Q: One glutamate on a helix of this target is met by several nanobody side chains at once. The target is a DUF1858 domain-containing protein, possibly just one domain of it.

Target sequence: MEKVTADSSIIETVQMHPEIVNIFMQYGLGCIGCMAANFETIGQGAAAHGIDVEALIADINDCIAEVEGNDKKEAK

Starting nanobody: DVQLQASGGGSVQAGGSLRLSCVASQNVFSFFYEGWYRQVPGSQRERVALIANDVPVYAGSVEGRFTISRDNAKNSIYLQMNNLKPEDSAVYYCRAKSHSDYWGQGTQVTVSS

The two are predicted to dock like this:
């Protein structure tokens, strides 16, 4: 139930899920610091770069789910 | 198109070790994540080990016994499997996920008691 959306904070999401940092770079969004300096949300940063926001969010959530596979039952 | 070639499977006695290798056919420097999955006939594939942003993650059943690693110069990932148990017997598949989802053909691991 820890779904990331286009309205999610860039900084908070990366702090919660450091595994997704590389996805931003793969989409060509540059460094997280640069995005966070100019944009608050993931959707804002992606839209400003002409990136398909829905695709980015889907890939982010897929990675989080795969990393947290055993955690879907309960966080400890 | 990226193709993954898995190798290193075989038959070993319980307590033994095997090292699996997976080589990508093209030089793809960064996947969103990559790892190893295994499947016993009649069951769904299960995640065994995964690397995302250089962070390895393991299924609880293999933690402490298996180690995943990546060699970017060789476009390869590896799974070192120590202290193997009969329950580890399965076909092991490597996976690399980017914008597309790539799977290797699998390599059989059989652990005898």
């Amino acid at each position: 139930m820890e779904k990331v959306t286009a309205d999610s904070s860039i900084i908070e999401t990366v702090q919660m899920h450091p595994e997704i940092v590389n996805i931003f770079m793969q989409y060509g969004l540059g460094c997280i610091g640069c995005m966070a300096a100019n944009f608050e949300t993931i959707g804002q940063g992606a839209a400003a770069h002409g990136i398909d926001v829905e695709a980015l969010i889907a890939d982010i959530n897929d990675c989080i789910a795969e990393v947290e596979g055993n955690d879907k039952k309960e966080a400890k | 198109d990226v193709q993954l070639q898995a190798s290193g499977g075989g038959s070993v006695q319980a307590g033994g070790s095997l090292r699996l290798s997976c080589v990508a056919s093209q030089n793809v420097f960064s996947f969103f994540y990559e790892g190893w999955y295994r499947q016993v006939p009649g069951s769904q594939r299960e995640r065994v080990a995964l690397i995302a942003n250089d962070v390895p993650v393991y299924a609880g059943s293999v933690e402490g016994r298996f180690t995943i690693s990546r060699d970017n110069a060789k476009n390869s990932i590896y799974l070192q499997m120590n202290n193997l148990k009969p329950e580890d017997s399965a076909v092991y598949y490597c996976r690399a996920k980017s914008h597309s989802d790539y799977w290797g053909q699998g390599t059989q691991v059989t652990v005898s008691s």

How do the two fit together?

A: That glutamate is the target's Glu66. It forms a salt bridge with the binder's Arg95, takes hydrogen bonds from Tyr37 and Arg47, and lies against Tyr33 and Leu50. The mostly helical site also includes the target's Pro18 to Tyr27. Numbering runs sequentially along each chain, not by an antibody scheme. Every structure and effect on binding here comes from computation, not experiment.

Q: The first design puts threonine in place of the binder's Asn53 and glycine in place of Ser100. Asn53, in CDR2, hydrogen-bonds to the backbone of the target's Pro18 and touches Glu19 and Asn22; Ser100, in CDR3, has no stable contact. What does this do to affinity?

A: It raises predicted affinity, and both substitutions carry forward. Thr53 hydrogen-bonds to the backbone of the target's Glu19 and Asn22, while Gly100 makes no stable contact. A compact polar residue may suit that backbone, though the two effects cannot be separated.

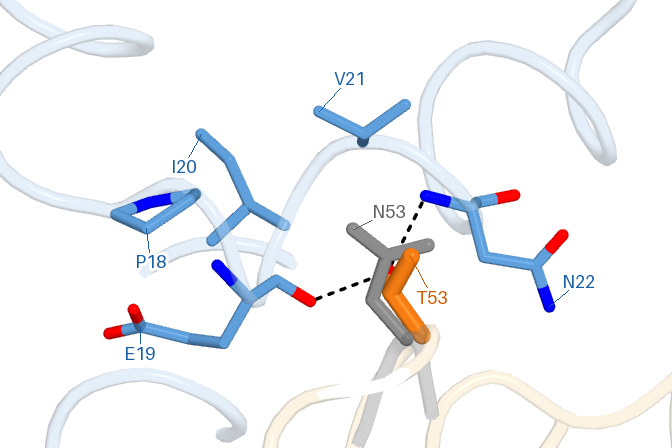
Threonine in place of Asn53 near the target's Pro18 to Asn22, with the old side chain gray, the new one orange and the target blue. Dashes in these pictures mark polar contacts in a single prediction; only those that persist from model to model count as bonds in the text.

Q: Take leucine in place of His99, a CDR3 residue resting on the target's Tyr27. Does that make a weaker binder?

A: Not weaker, just about equivalent in the prediction, so histidine stays. Leucine rests on the same tyrosine, suggesting that simple packing is enough here.

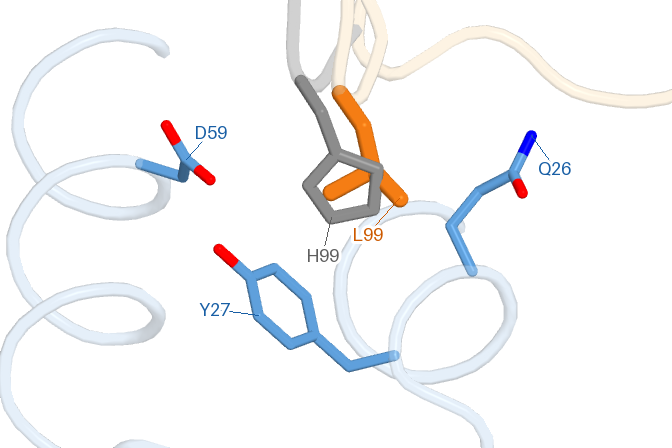
Leucine in place of His99, beside the target's Gln26, Tyr27 and Asp59.

Q: Consider glycine in place of Tyr33, proline in place of Thr53 and lysine in place of Arg95. Tyr33, in CDR1, hydrogen-bonds to the target's Asp62 and packs against it, Cys63 and Glu66. Thr53 holds the target's backbone, and Arg95 pairs with Glu66. True or false: this outperforms the best design so far.

A: False, it is predicted to underperform badly, with no reliable binding arrangement. Glycine removes the ring, proline cannot donate hydrogen bonds, and lysine has a smaller charged group. Any of these might be responsible.

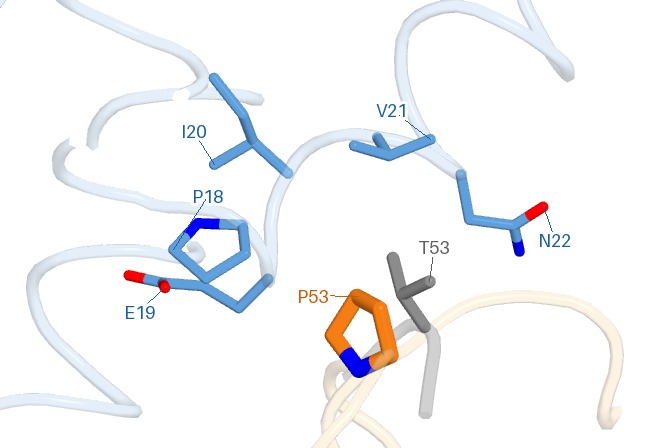
Proline in place of Thr53, overlaid on the earlier design's pose near the target's Pro18 to Asn22.

Q: Within CDR1, take tyrosine in place of Phe29, leucine in place of Phe32 and serine in place of Tyr33. Phe29's backbone bonds to the target's Asn22, Phe32 packs against Ile23, Gln26 and Asp59, and Tyr33 spans Asp62, Cys63 and Glu66. Is this a poorer binder?

A: Yes, a far poorer one by prediction, and its placement is uncertain. Losing neighboring aromatic rings plausibly strips away much of the packing, but no single substitution can be blamed.

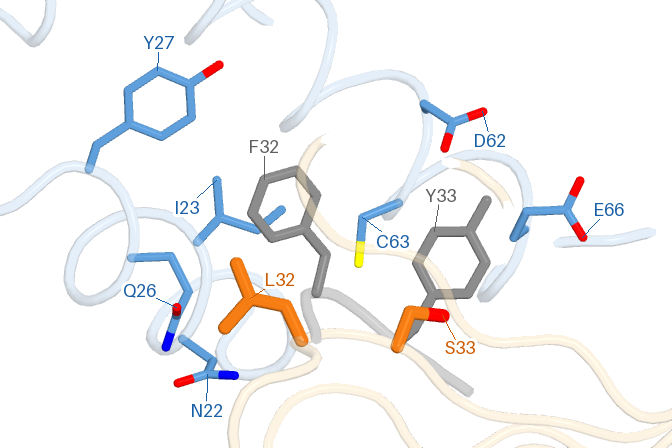
Leucine in place of Phe32 and serine in place of Tyr33, overlaid on the earlier pose, with target residues including Ile23, Gln26, Asp62 and Glu66.

Q: What about serine in place of Phe29 alone, where the contact is that backbone bond to the target's Asn22? Is it an improvement?

A: No, it is predicted to be on par, and phenylalanine remains. Serine makes the same backbone bond, so the ring seems to add little.

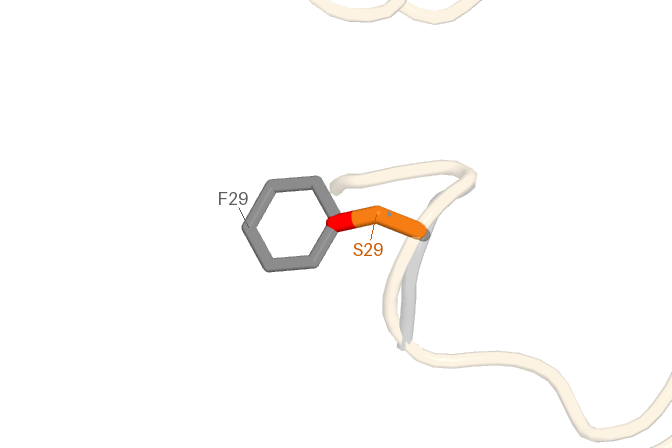
Serine in place of Phe29, with no target residue near enough to be drawn.

Q: The binder's Phe31 also bonds through its backbone to the target's Asn22. Tell me what serine in place of Phe31 does to affinity.

A: It raises computed affinity, making this the best design so far. Ser31 hydrogen-bonds to the target's Gln26 and packs against it. The binder's Ser30 takes up a backbone bond to Asn22, while its Val55 loses touch with Pro18. A small hydroxyl-bearing side chain probably suits the glutamine's amide better than a bulky ring.

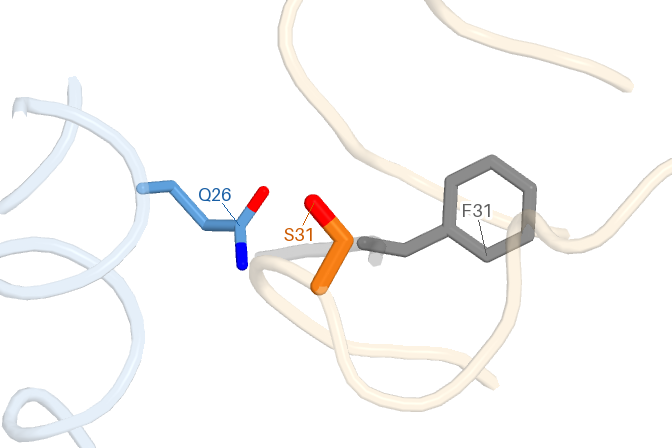
Serine in place of Phe31, beside the target's Gln26.

Q: Now serine in place of Ala52 and isoleucine in place of Thr53. Ala52 touches the target's Glu19, and Thr53 in this model bonds to the backbone of Glu19, Val21 and Asn22. Is the result a weaker binder?

A: Yes, much weaker in the prediction. Ile53 packs against those residues without hydrogen bonds, and Ser52 only grazes the target's Glu19, Cys63 and Val67. The binder's Val55 and Val57 lose their packing, and the backbone bond to Asn22 passes from Ser30 to Ser31. Losing threonine's hydroxyl is a likely cause, though Ser52 may contribute.

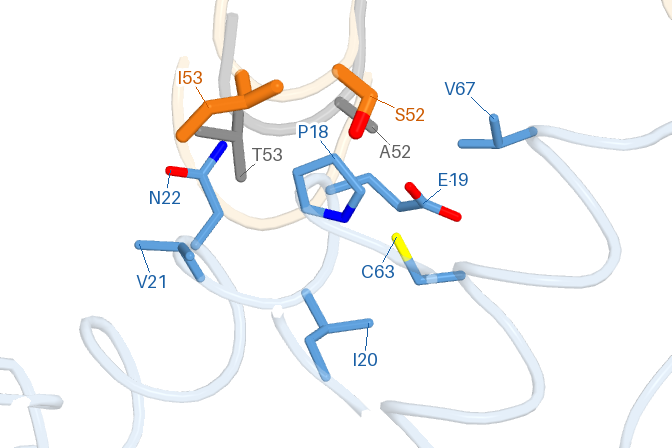
Isoleucine in place of Thr53 and serine in place of Ala52, with the target's Pro18 to Asn22, Cys63 and Val67.

Q: Another design has arginine in place of Thr53, phenylalanine in place of Val57 and asparagine in place of Arg95. The originals meet the target at the backbone around Glu19, at Val67 and at Glu66, respectively. True or false: it outperforms the best design so far.

A: False, it is expected to fall far short, and no dependable complex emerges. Added bulk in CDR2 may cause crowding, and asparagine cannot form a salt bridge, but their shares are unknown.

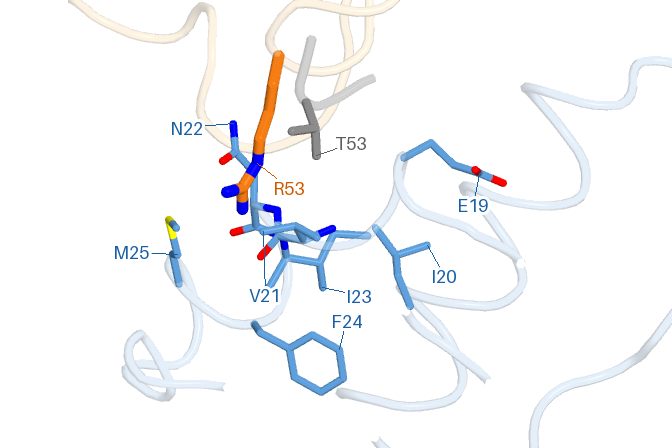
Arginine in place of Thr53, overlaid on the earlier pose beside the target's Glu19 to Met25.

Q: Suppose tryptophan goes in place of Tyr33, which bonds to the target's Asp62, and tyrosine in place of Leu50, which packs against Glu66 and Val67. Is that a poorer binder?

A: Yes, it is predicted to be far poorer, with no trustworthy fit. Both side chains grow beside the same target helix, where there may be too little room.

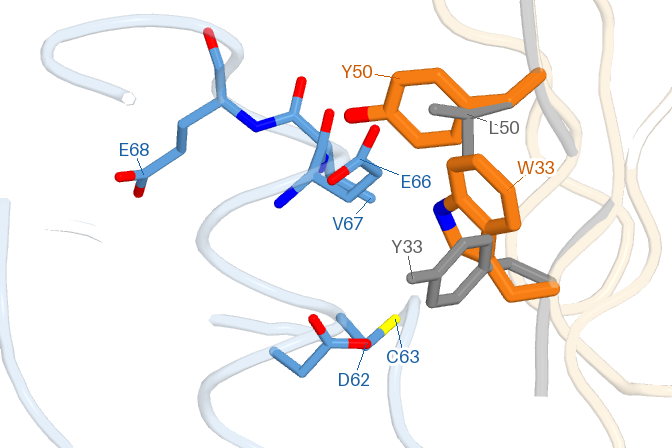
Tryptophan in place of Tyr33 and tyrosine in place of Leu50, overlaid on the earlier pose near the target's Asp62, Cys63 and Glu66 to Glu68.

Q: Take isoleucine in place of Val28, isoleucine in place of Val55 and threonine in place of Pro56. Only Val55 has a steady contact, with the target's Glu19. Is this an improvement?

A: Yes, a predicted improvement, and all three join the best design so far. Ile55 reaches the target's Pro18 as well as Glu19, while Ile28 and Thr56 make no lasting contact. The extra nonpolar packing could explain the gain, but so could changes in loop shape.

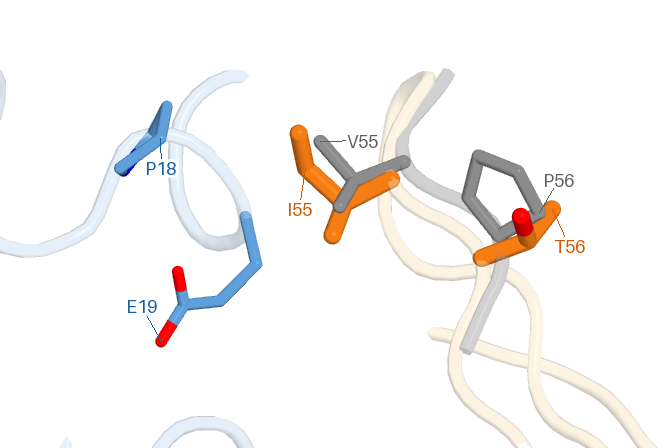
Isoleucine in place of Val55 and threonine in place of Pro56, near the target's Pro18 and Glu19.

Q: Thr53 both packs against the target's Glu19, Val21 and Asn22 and bonds to their backbone. What does glutamine in place of Thr53 do to affinity?

A: It lowers modelled affinity. Gln53 bonds to the backbone and side chain of Asn22 but merely packs against Glu19 and Val21. The binder's His99 gains a bond to the backbone of the target's Gln26, without making up the loss. Glutamine is probably too long to reproduce threonine's close fit.

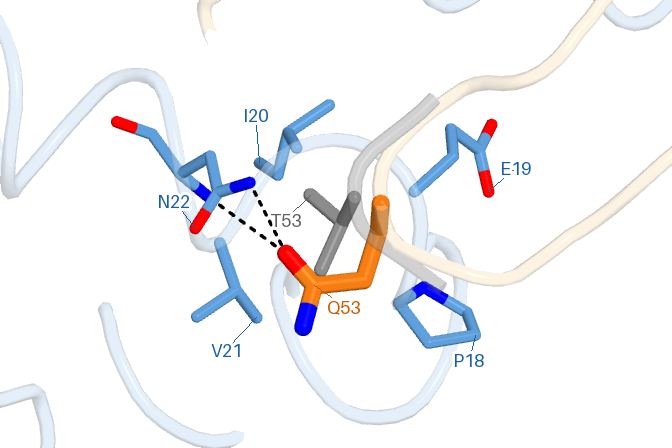
Glutamine in place of Thr53, beside the target's Pro18 to Asn22.

Q: With histidine in place of Arg95, the partner of the target's Glu66, and leucine in place of His99, which rests on Tyr27, is the binder weaker?

A: Yes, it is predicted to be weaker. Leu99 keeps the tyrosine contact, but His95, shorter and mostly uncharged, has no stable partner. Since leucine alone made little difference earlier, the lost salt bridge is the likely cause.

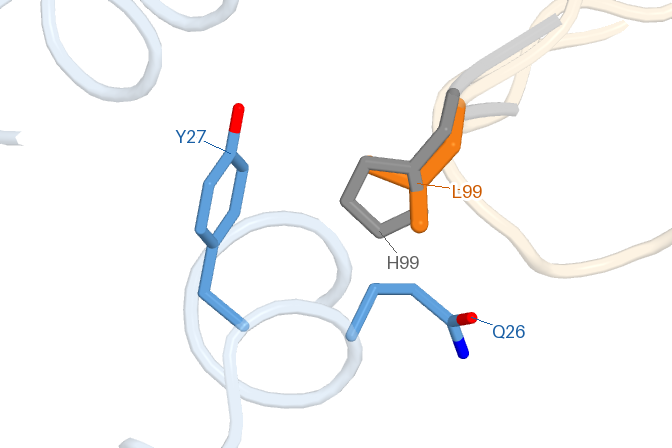
Leucine in place of His99, beside the target's Gln26 and Tyr27.

Q: Phe32 lies against the target's Ile23, Gln26 and Asp59. True or false: tryptophan in place of Phe32 outperforms the best design so far.

A: False, it underperforms by a wide predicted margin. Trp32 touches the same residues, but the neighboring Ser31 loses its bond and packing with the target's Gln26. The larger ring appears to displace the loop.

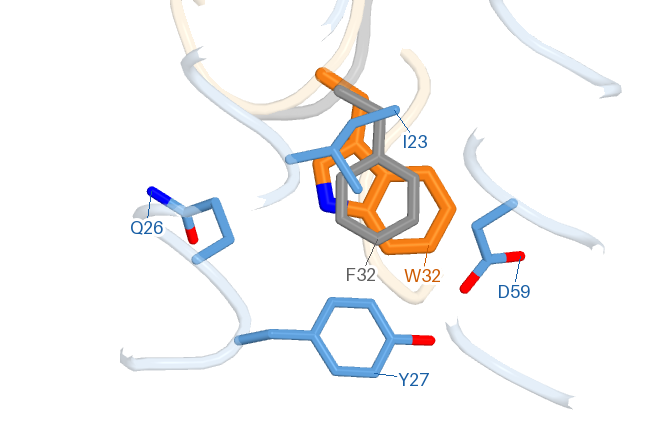
Tryptophan in place of Phe32, among the target's Ile23, Gln26, Tyr27 and Asp59.

Q: Consider aspartate in place of Tyr33 and leucine in place of Lys97. Tyr33 covers the target's Asp62, Cys63 and Glu66, while Lys97 now just brushes Asp59 and Asp62. Is this a poorer binder?

A: Yes, far poorer as computed, with no convincing placement. Together the substitutions remove a ring and make the binder more negative opposite an acidic patch, which probably repels it.

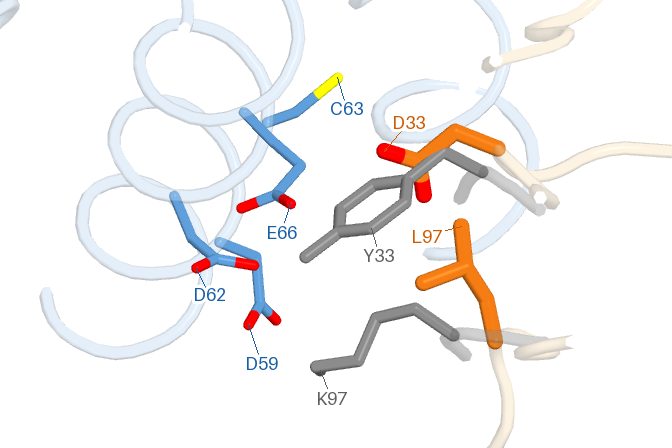
Aspartate in place of Tyr33 and leucine in place of Lys97, overlaid on the earlier pose near the target's Asp59, Asp62, Cys63 and Glu66.

Q: Is arginine in place of Tyr33, facing the target's same Asp62, Cys63 and Glu66, an improvement?

A: No, it is a large predicted step backward. Arg33 forms salt bridges with Asp62 and Glu66 and touches Cys63, yet Ser31 loses its bond to the target's Gln26, and Thr53 its bond to Val21. Tyrosine's shape may seat the binder in a way that matching charges cannot.

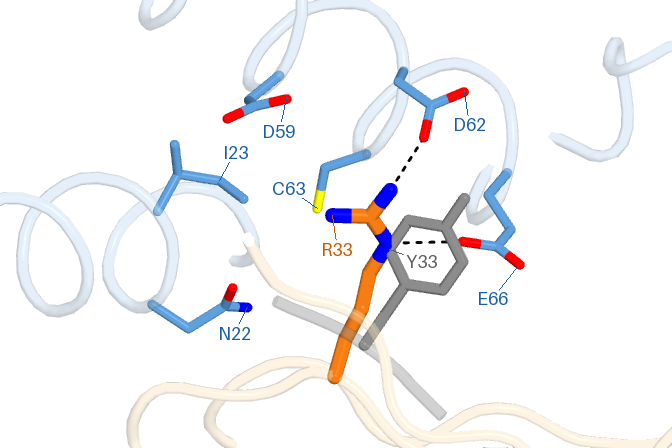
Arginine in place of Tyr33, with target residues including Asp62, Cys63 and Glu66.

Q: Ser31 hydrogen-bonds to the target's Gln26 and packs against it. Tell me what valine in place of Ser31 does to affinity.

A: It lowers predicted affinity. Valine keeps the packing but loses the bond. With phenylalanine also faring worse here, the hydroxyl seems to be what counts.

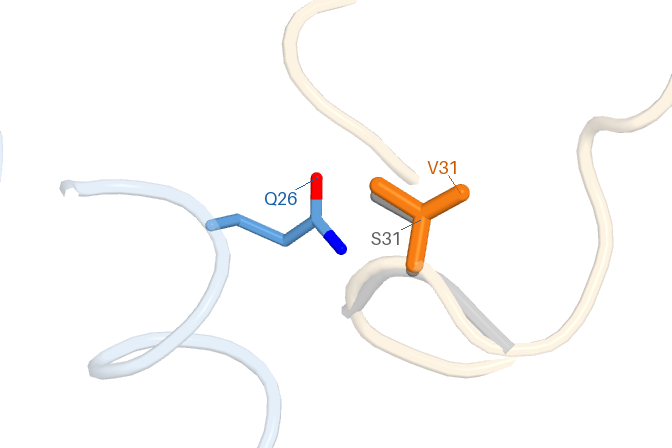
Valine in place of Ser31, beside the target's Gln26.

Q: Take histidine in place of Leu50, which touches the target's Glu66 and Val67, and histidine in place of Thr53, which bonds to the backbone of Glu19, Val21 and Asn22. Does this make a weaker binder?

A: Yes, far weaker by prediction, and how it would sit is unclear. A polar ring may be a poor match for Val67, too bulky for threonine's niche, or both.

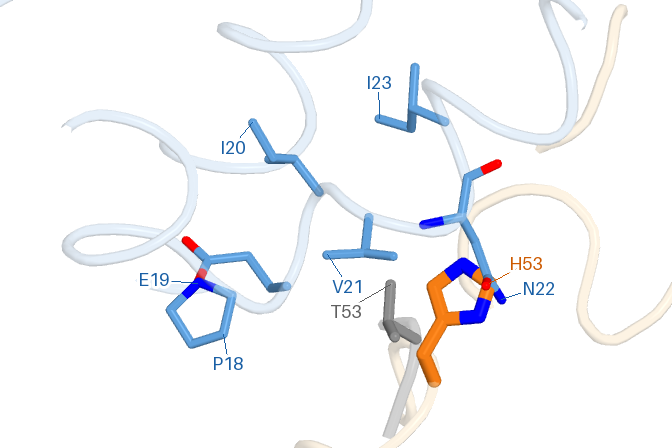
Histidine in place of Thr53, overlaid on the earlier pose beside the target's Pro18 to Ile23.

Q: Which design is best overall?

A: The one carrying Ile28, Ser31, Thr53, Ile55, Thr56 and Gly100. It is predicted to bind far better than the start, with a confidently modelled interface.

Final sequence: DVQLQASGGGSVQAGGSLRLSCVASQNIFSSFYEGWYRQVPGSQRERVALIATDITVYAGSVEGRFTISRDNAKNSIYLQMNNLKPEDSAVYYCRAKSHGDYWGQGTQVTVSS

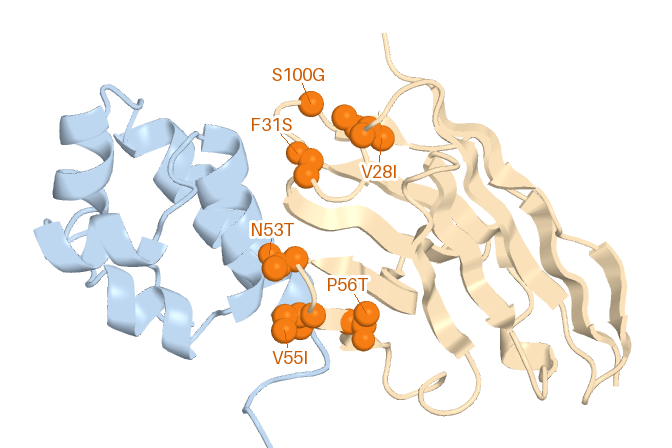
The final complex, with the target pale blue, the binder pale orange and the side chains that differ from the start as orange spheres.

Q: So what does this target want from a binder?

A: The predictions favor aromatic rings of a particular size in CDR1: Phe32 against the target's Ile23 and Gln26, and Tyr33 across Asp62, Cys63 and Glu66. They favor small hydroxyl-bearing residues nearby, with Ser31 bonding to Gln26 and Thr53 to the backbone of Glu19, Val21 and Asn22.

The binder's Arg95 supplies a positive partner for the target's Glu66, supported by Tyr37 and Arg47, which are never varied. Aliphatic side chains complete the modelled fit, Leu50 and Val57 on the target's Val67 and Ile55 on Pro18, though none is tested alone. Binder positions 29 and 99 appear more tolerant.

The predictions argue against enlarging Phe32 or Thr53, dropping the hydroxyl at 31 or 53, giving up Arg95's salt bridge, or trading Tyr33 for a charged residue, even one that complements the acidic surface.